# Fitting a nanobody to CheD

The surface this nanobody covers on CheD, a probable bacterial chemoreceptor glutamine deamidase, combines one face of a helix with a strand that runs into a glycine-rich loop.

Target sequence: MKKISVVHVGQGEFMTGEGEDLVLTTVLGSCVSVCLFDPERKVGGMNHFLVPESRSGSLRESRSGVHAMELLINAIMKAGARREHLCAKIFGGSRMIDGGTDIGAMNSRFALQFIKNEGIRCAGVDVGGTLGRKIRFWPGTGKAQRKFLEDFVSTEAALLRTRQTTARPFPEVEFF

Starting nanobody: EVQLVESGGGLVQAGGSLRLSCVASGITFSDSLNAWYRQPPGNERDWVATILDTIRAYADSVKGRFTVSRDNAKNTLYLQMNSLEPEDTATYYCWDPDNGIWGQGTLVTVSS

Modelled complex:
């Protein structure tokens, strides 16, 4: 029986891999994960990041987001991918707190714009909403699974949650 | 309550055009992320297009042929589909992630 390796990708991290026996996983609130895959070379990877809000509101380079993407792309290409083959699936970017700046939308906007500007094919987008996400990604095949997490909360939402209880249906599981 | 209703589907010959609409009630589309998906007969639901603020993203298979847009005054999401191909045959769904809801779908059939 073949062993399945499951590797968690945390905030600010990335991982590459190949083969059908490797699954990359991450948990997202307002952060985004970009999953890149070369379908011909059967190698891919996943990151998990957020972009800081610009204080001035002017056009501001997102060094952390660009850095996260460059690290992932460079690692996948070093592992044998070709840039012209890359396909992307993008997840996360939930609005975790009512009111104020929608950090999830900012992260989603960055990831979508980056993929467009780099000319990378986009194979799936599952961003936004108000629920956390658990993502599983098979870098060797490019398949991805998303499960909504109704009880995932940020630190601020956790403080508000201590006054409330909620009963919700199980989140739907979808493949992308 | 909260509802999304797609319309504008139908039978069209290859090379033709259709414009799909998705009207929301009980919610407002303005500043929301919204998307179009499609489900070909006997297959899984595939992502087609996403609109977020000024950003529009498209699946590679429809890029250059399809355009997503939104009219906030009419609370309506649109999908303009040009140069239709038989492979575009599917039921098209509008999705609002903030409310976790899908429309009921509108069937598009492209004949050769």
């Amino acid at each position: 029986m073949k062993k399945i390796s499951v590797v968690h990708v945390g905030q600010g991290e990335f991982m590459t891999g190949e083969g059908e026996d490797l699954v990359l996983t991450t948990v997202l609130g307002s952060c985004v994960s970009v999953c890149l895959f070369d379908p011909e070379r059967k190698v891919g990877g996943m990151n998990h990041f957020l972009v800081p809000e610009s204080r001035s509101g002017s056009l501001r380079e997102s060094r952390s987001g660009v850095h996260a993407m460059e690290l992932l792309i460079n690692a996948i290409m070093k592992a044998g991918a070709r840039r012209e083959h890359l396909c992307a699936k993008i997840f996360g970017g939930s609005r975790m707190i009512d009111g104020g700046t929608d950090i999830g939308a900012m992260n989603s906007r960055f990831a979508l714009q980056f993929i467009k500007n780099e000319g990378i094919r986009c194979a799936g987008v599952d961003v936004g909403g108000t629920l956390g996400r658990k993502i599983r990604f098979w870098p060797g095949t490019g398949k991805a699974q998303r499960k909504f997490l109704e009880d995932f909360v940020s630190t601020e939402a956790a403080l508000l949650r201590t006054r409330q209880t909620t009963a919700r249906p199980f989140p739907e599981v979808e493949f992308f | 309550e909260v509802q999304l209703v797609e319309s504008g589907g139908g039978l069209v010959q290859a090379g033709g055009s259709l414009r799909l609409s998705c009207v929301a009630s009980g919610i407002t589309f303005s500043d929301s992320l919204n998307a179009w998906y499609r489900q070909p007969p006997g297959n899984e639901r595939d992502w087609v297009a996403t609109i977020l603020d000024t950003i529009r993203a498209y699946a590679d298979s429809v890029k250059g042929r399809f355009t997503v847009s939104r009219d906030n005054a009419k609370n309506t999401l649109y999908l303009q589909m040009n140069s239709l191909e038989p492979e575009d045959t599917a039921t098209y769904y509008c999705w609002d992630p903030d409310n976790g809801i899908w429309g009921q779908g509108t069937l598009v059939t492209v004949s050769s």

Every structure and binding outcome here comes from computation, not measurement. Numbering runs sequentially along each chain rather than following an antibody scheme. Substitutions are always in the binder, and each step starts from the best design so far.

## D53Y

Q: In CDR2, D53 forms a salt bridge with target R109. Does D53Y retain, exceed or fall short of the starting design's binding?

A: It is predicted to fall far short, and no reliable binding pose emerges. Tyrosine cannot supply the negative charge that probably anchors this loop to the arginine.

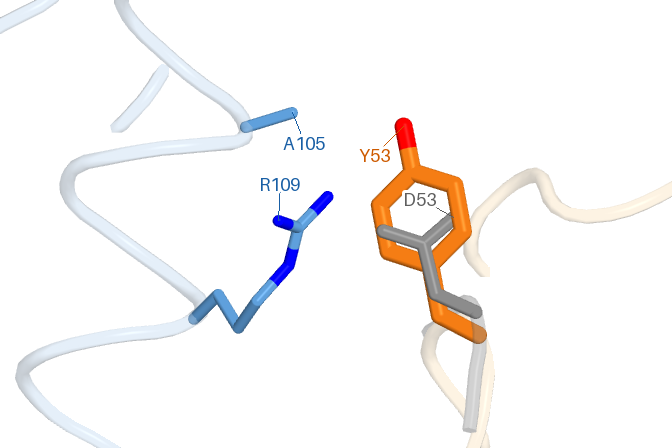
D53Y near target A105 and R109, with the old side chain gray, the new one orange and target residues blue. Only one of the repeated predictions is pictured each time, with dashes for its possible hydrogen bonds; only those that persist from model to model count as bonds in the text.

## P97E

Q: In CDR3, P97 rests against target G128. Would you expect P97E to loosen the binder's hold?

A: Yes, the predicted hold loosens greatly, leaving the binder's placement uncertain. Proline's ring restricts the backbone, so replacing it may cost the loop its shape.

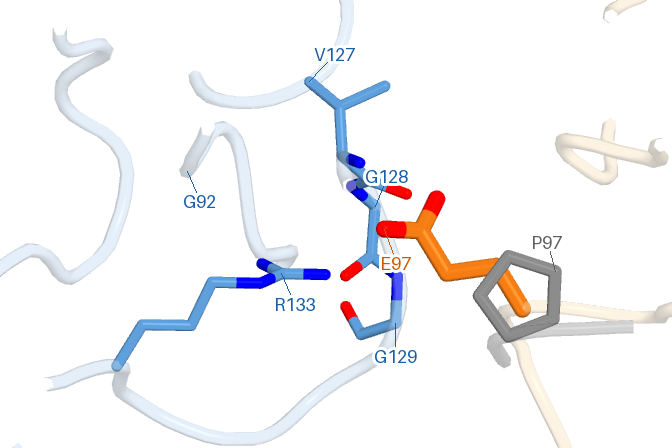
P97E overlaid on the earlier pose, near target V127, G128 and R133.

## Y58Q

Q: Y58 in CDR2 only grazes target C122. Does Y58Q tend to improve or spoil binding?

A: It seems to do neither in the prediction. Glutamine grazes C122 too, suggesting that the ring contributes little there. Y58 stays.

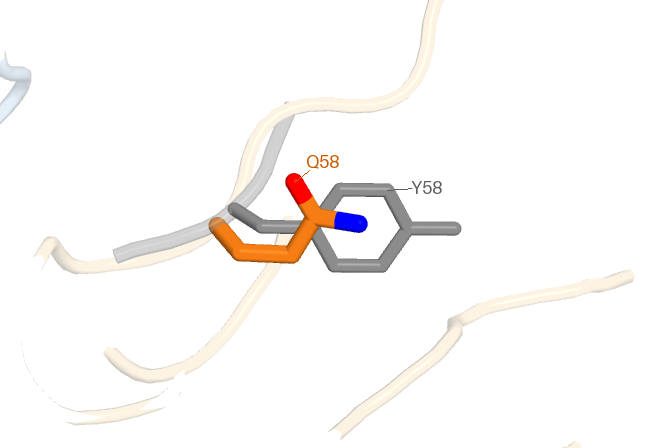
Y58Q, with no target residue close enough to draw.

## P97L

Q: P97L puts a hydrophobic leucine where proline meets target G128. How does its binding compare with the starting design's?

A: It falls far short in the prediction, with no dependable pose. A hydrophobic replacement fares as poorly as a charged one, which points toward proline's shape.

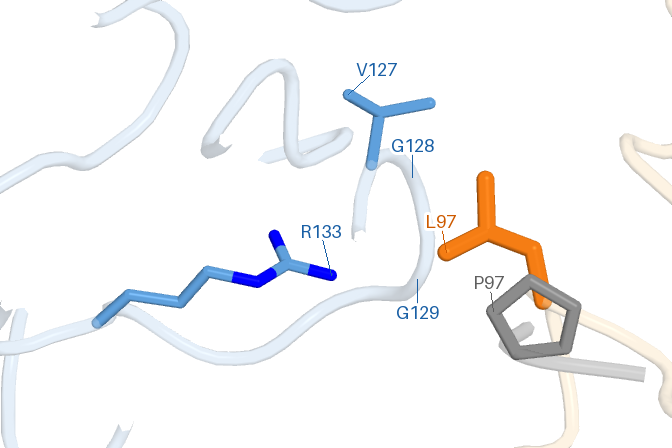
P97L overlaid on the earlier pose, near target V127, G128 and G129.

## P97T

Q: P97T replaces the same proline, beside target G128, with a small polar residue. Would you expect a looser hold?

A: Yes, the computed hold loosens. The binder sits differently and T97 finds no lasting contact, so compactness alone apparently cannot stand in for the ring.

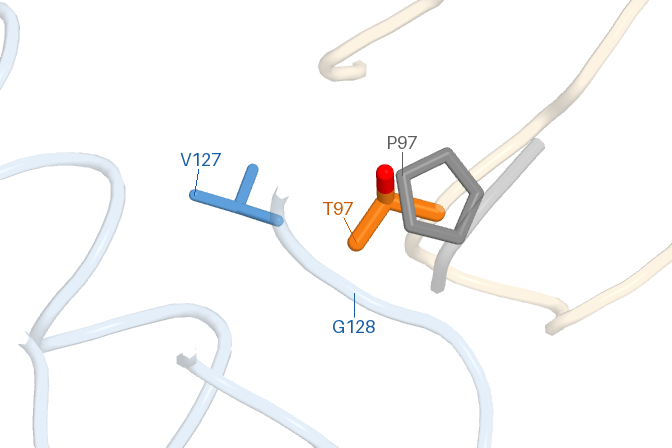
P97T near target V127 and G128, with the old binder overlaid on the new pose.

## A57V

Q: A57 in CDR2 just reaches L112 on the target helix. Is A57V likely to improve or spoil binding?

A: It improves predicted binding. Valine settles against L112, its two extra carbons probably filling space beside that hydrophobic side chain. A57V is carried forward.

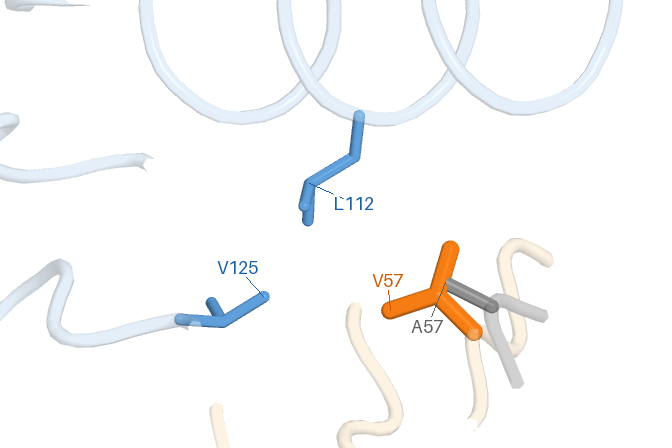
A57V beside target L112 and V125.

## L33Y, T50V and I55R

Q: L33 in CDR1 contacts target V127, while in CDR2, T50 meets target V125 and I55 lies against target R109, L112 and Q113. Do L33Y, T50V and I55R together match the best design so far?

A: No, predicted binding falls far short, with no trustworthy pose. The new arginine might be repelled by R109, or tyrosine might crowd the interface, but the three effects cannot be separated.

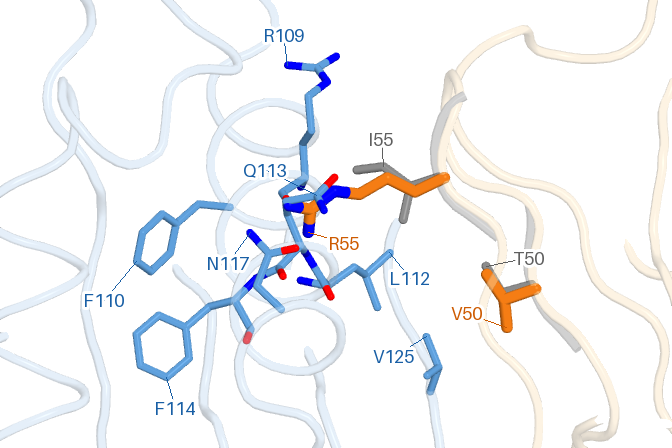
I55R and T50V overlaid on the earlier pose, near target R109, L112, Q113 and V125.

## P97Y

Q: P97 now lightly brushes target V127, G128 and G129. Would the larger ring of P97Y loosen the hold?

A: Yes, the modelled hold loosens greatly. Tyrosine presses against V127 and G128 and hydrogen-bonds to the backbone of target G93. However, the binder shifts, parting its L52 from target S108 and its I55 from target R109. The local gain seems to come at CDR2's expense.

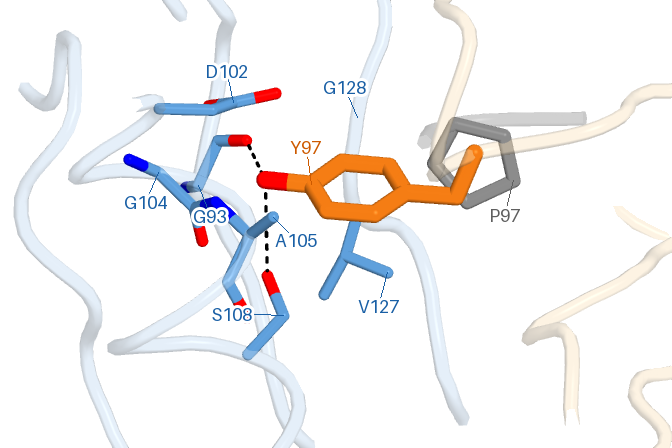
P97Y near target G93, V127 and G128, with the old binder overlaid on the new pose.

## D53E, Y58F and D98N

Q: D53 pairs with target R109, Y58 grazes target C122, and D98 in CDR3 skims target G129 and T130. Do D53E, Y58F and D98N improve or spoil binding?

A: Together they improve predicted binding, and all are kept. The pose shifts, and the longer E53 lies against R109 while preserving the salt bridge. F58 and N98 still make only light contact. This step alone cannot assign the credit.

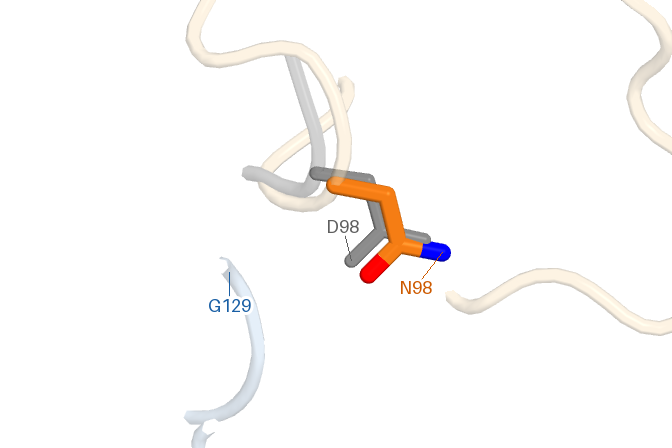
D98N beside target G129.

## N99P

Q: N99 in CDR3 has no stable contact with the target. Does N99P retain, exceed or fall short of the binding of the best design so far?

A: It is predicted to fall short. P99 has no stable contact either, although binder W95 gains packing with target F148, and binder P97 with target G129. The contacts do not explain the decline.

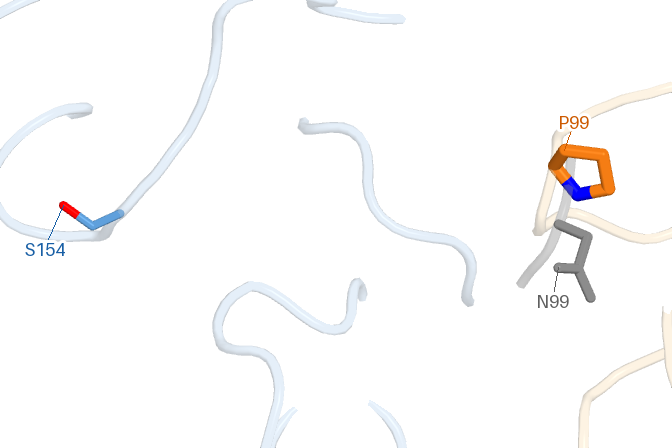
N99P with target S154.

## L33H

Q: L33 leans on target V127. Would you expect the more polar L33H to loosen the hold?

A: No, the predicted hold is about unchanged. Histidine contacts target A105, S108, V127 and G128 and hydrogen-bonds to S108. The cost of burying a polar ring may offset those additions. L33 stays.

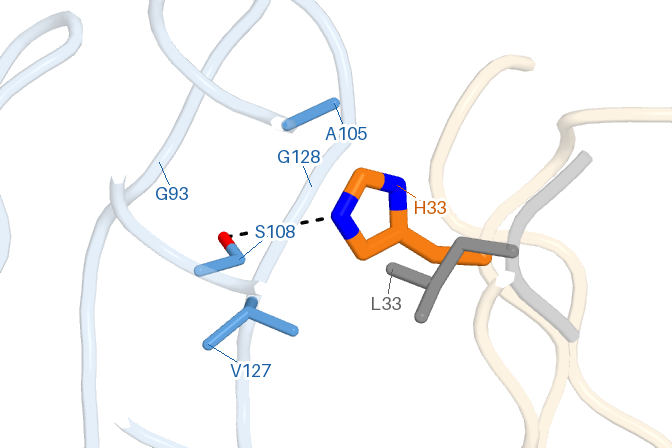
L33H among target A105, S108, V127 and G128.

## L33M, P97L and N98T

Q: L33 meets target V127, while P97 and N98 skim the target stretch from V127 to T130. Do L33M, P97L and N98T tend to improve or spoil binding?

A: They spoil predicted binding badly. In a shifted pose, M33 reaches the target helix, L97 meets target A105, V127 and G128, and T98 makes a backbone hydrogen bond to target R95. Despite these and other gains, CDR2 loses its salt bridge to target R109 and packing with target V125 and S108. P97L is a plausible culprit, given its earlier result alone.

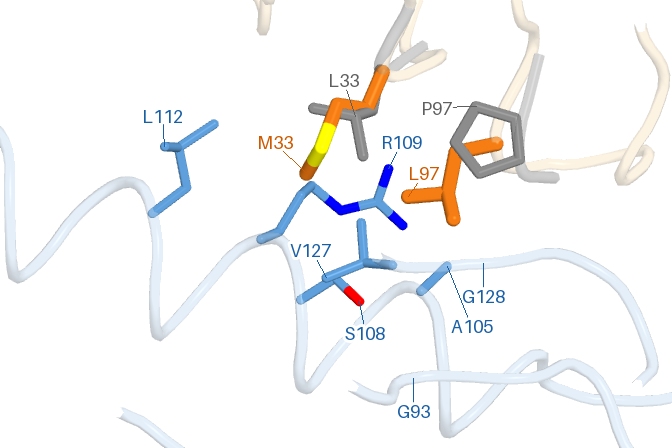
P97L and L33M near target A105, R109 and V127, with the old binder overlaid on the new pose.

## N98I

Q: N98 makes glancing contact with target G129 and T130. How does N98I compare with the best design so far?

A: Its computed binding falls far short. Isoleucine makes the same light contacts, so these offer no explanation. The position may prefer a polar side chain.

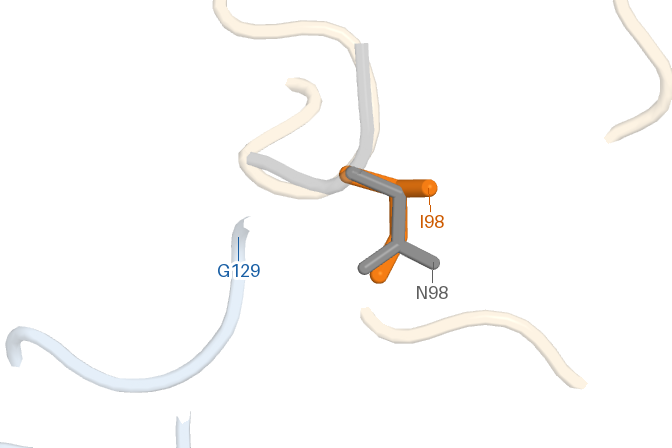
N98I beside target G129.

## I55L, R56N and P97N

Q: I55 contacts target R109 and Q113, its neighbor R56 makes a backbone hydrogen bond to target K116, and P97 brushes target V127 to G129. Would I55L, R56N and P97N loosen the hold?

A: Yes, the predicted hold loosens greatly. The binder shifts, L55 moves to target L112 and K116, N56 loses steady contact, and N97 only grazes target A105. Packing with target S108, A123 and V125 is lost too. Removing proline may again contribute, though it is not isolated here.

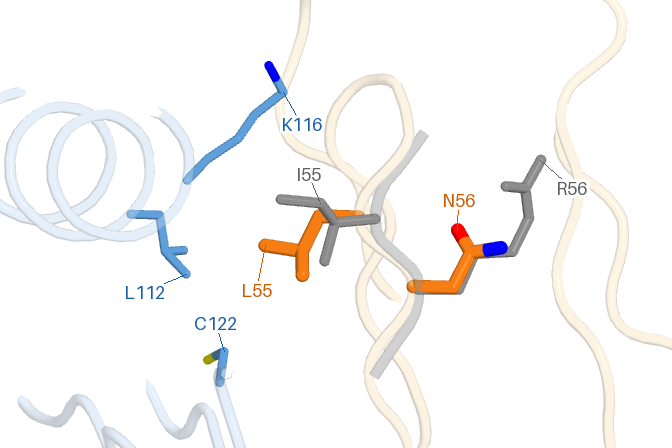
I55L and R56N near target L112, K116 and C122, with the old binder overlaid on the new pose.

## E53D

Q: E53 lies against target R109 and forms a salt bridge with it. Does shortening it through E53D improve or spoil binding?

A: It seems to do neither in the prediction. Aspartate gives up the packing but keeps the bridge, suggesting that charge matters more than length and that the earlier gain owed more to Y58F, D98N or both. E53 stays.

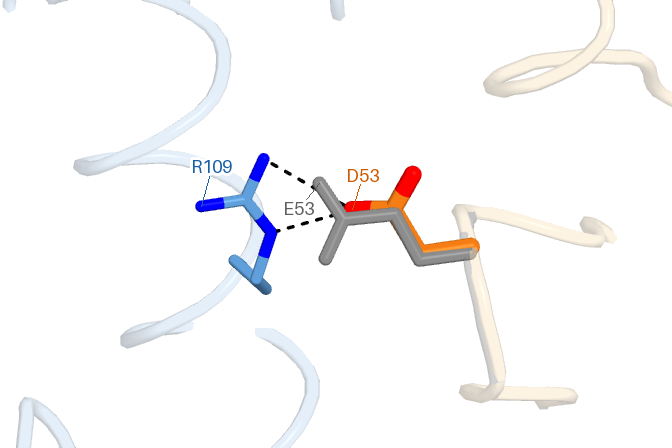
E53D beside target R109.

## R56T

Q: R56 engages target K116 through a backbone hydrogen bond. Does R56T retain, exceed or fall short of the binding of the best design so far?

A: It exceeds it in the prediction and is carried forward. Threonine keeps that bond and adds a second to K116. Removing a positive charge near the lysine may also help.

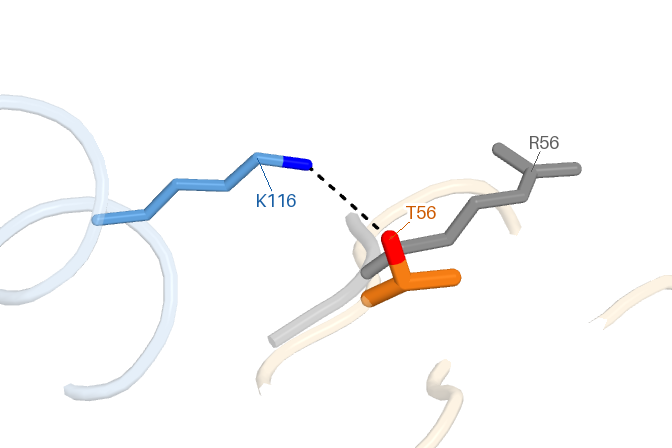
R56T beside target K116.

## L33V, N98D and N99H

Q: L33 contacts target V127, N98 now hydrogen-bonds to the backbone of target G129, and N99 has no regular partner. Would you expect L33V, N98D and N99H to loosen the hold?

A: No, the predicted hold tightens, and all three are kept. V33 contacts target V127 and G128, D98 keeps the G129 bond and adds a salt bridge with target R95, and H99 grazes target Q164. Binder W95 gains packing with target F148, while I55 leaves target L112 and Q113 and T56 loses its second bond. The new charge pair may help, but no substitution is isolated.

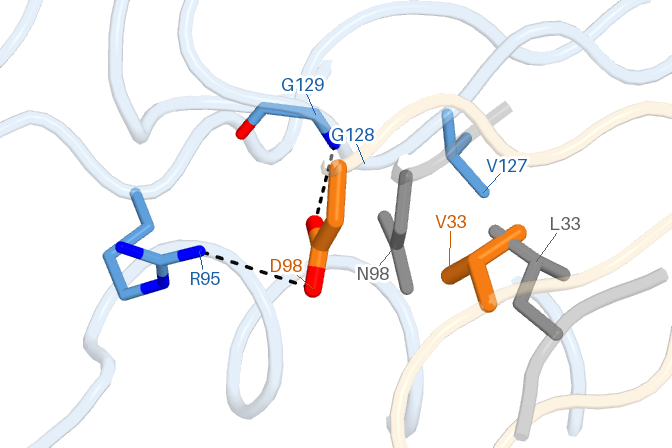
N98D and L33V near target R95, V127, G128 and G129.

## What CheD wants from a binder

The best design overall carries L33V, D53E, R56T, A57V, Y58F and N99H, with position 98 back at aspartate. It is predicted to bind far better than the start, with a confidently modelled interface.

Final sequence: EVQLVESGGGLVQAGGSLRLSCVASGITFSDSVNAWYRQPPGNERDWVATILETITVFADSVKGRFTVSRDNAKNTLYLQMNSLEPEDTATYYCWDPDHGIWGQGTLVTVSS

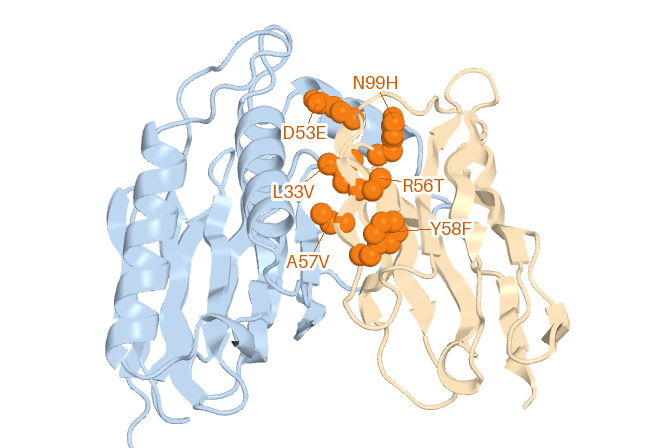
The final complex, with the target pale blue, the binder pale orange and side chains that differ from the start as orange spheres.

Along the target helix, the predictions favor either acidic residue at binder position 53 facing R109, valine at 57 against L112, and threonine at 56 beside K116, with binder L52 and I55 adding hydrophobic packing. Along the target strand, binder Y37 bonds to the backbone of V125, while binder W47 and T50 cover that residue, though none of the three is tested alone.

Near the target's glycine-rich loop, the predictions favor proline at binder position 97 and aspartate or asparagine at 98. Position 33 accommodates leucine, histidine or valine against target V127. They disfavor replacing P97, trading the acid at 53 for tyrosine, putting isoleucine at 98 or proline at 99, and gaining local contacts at the cost of CDR2's seat on the helix.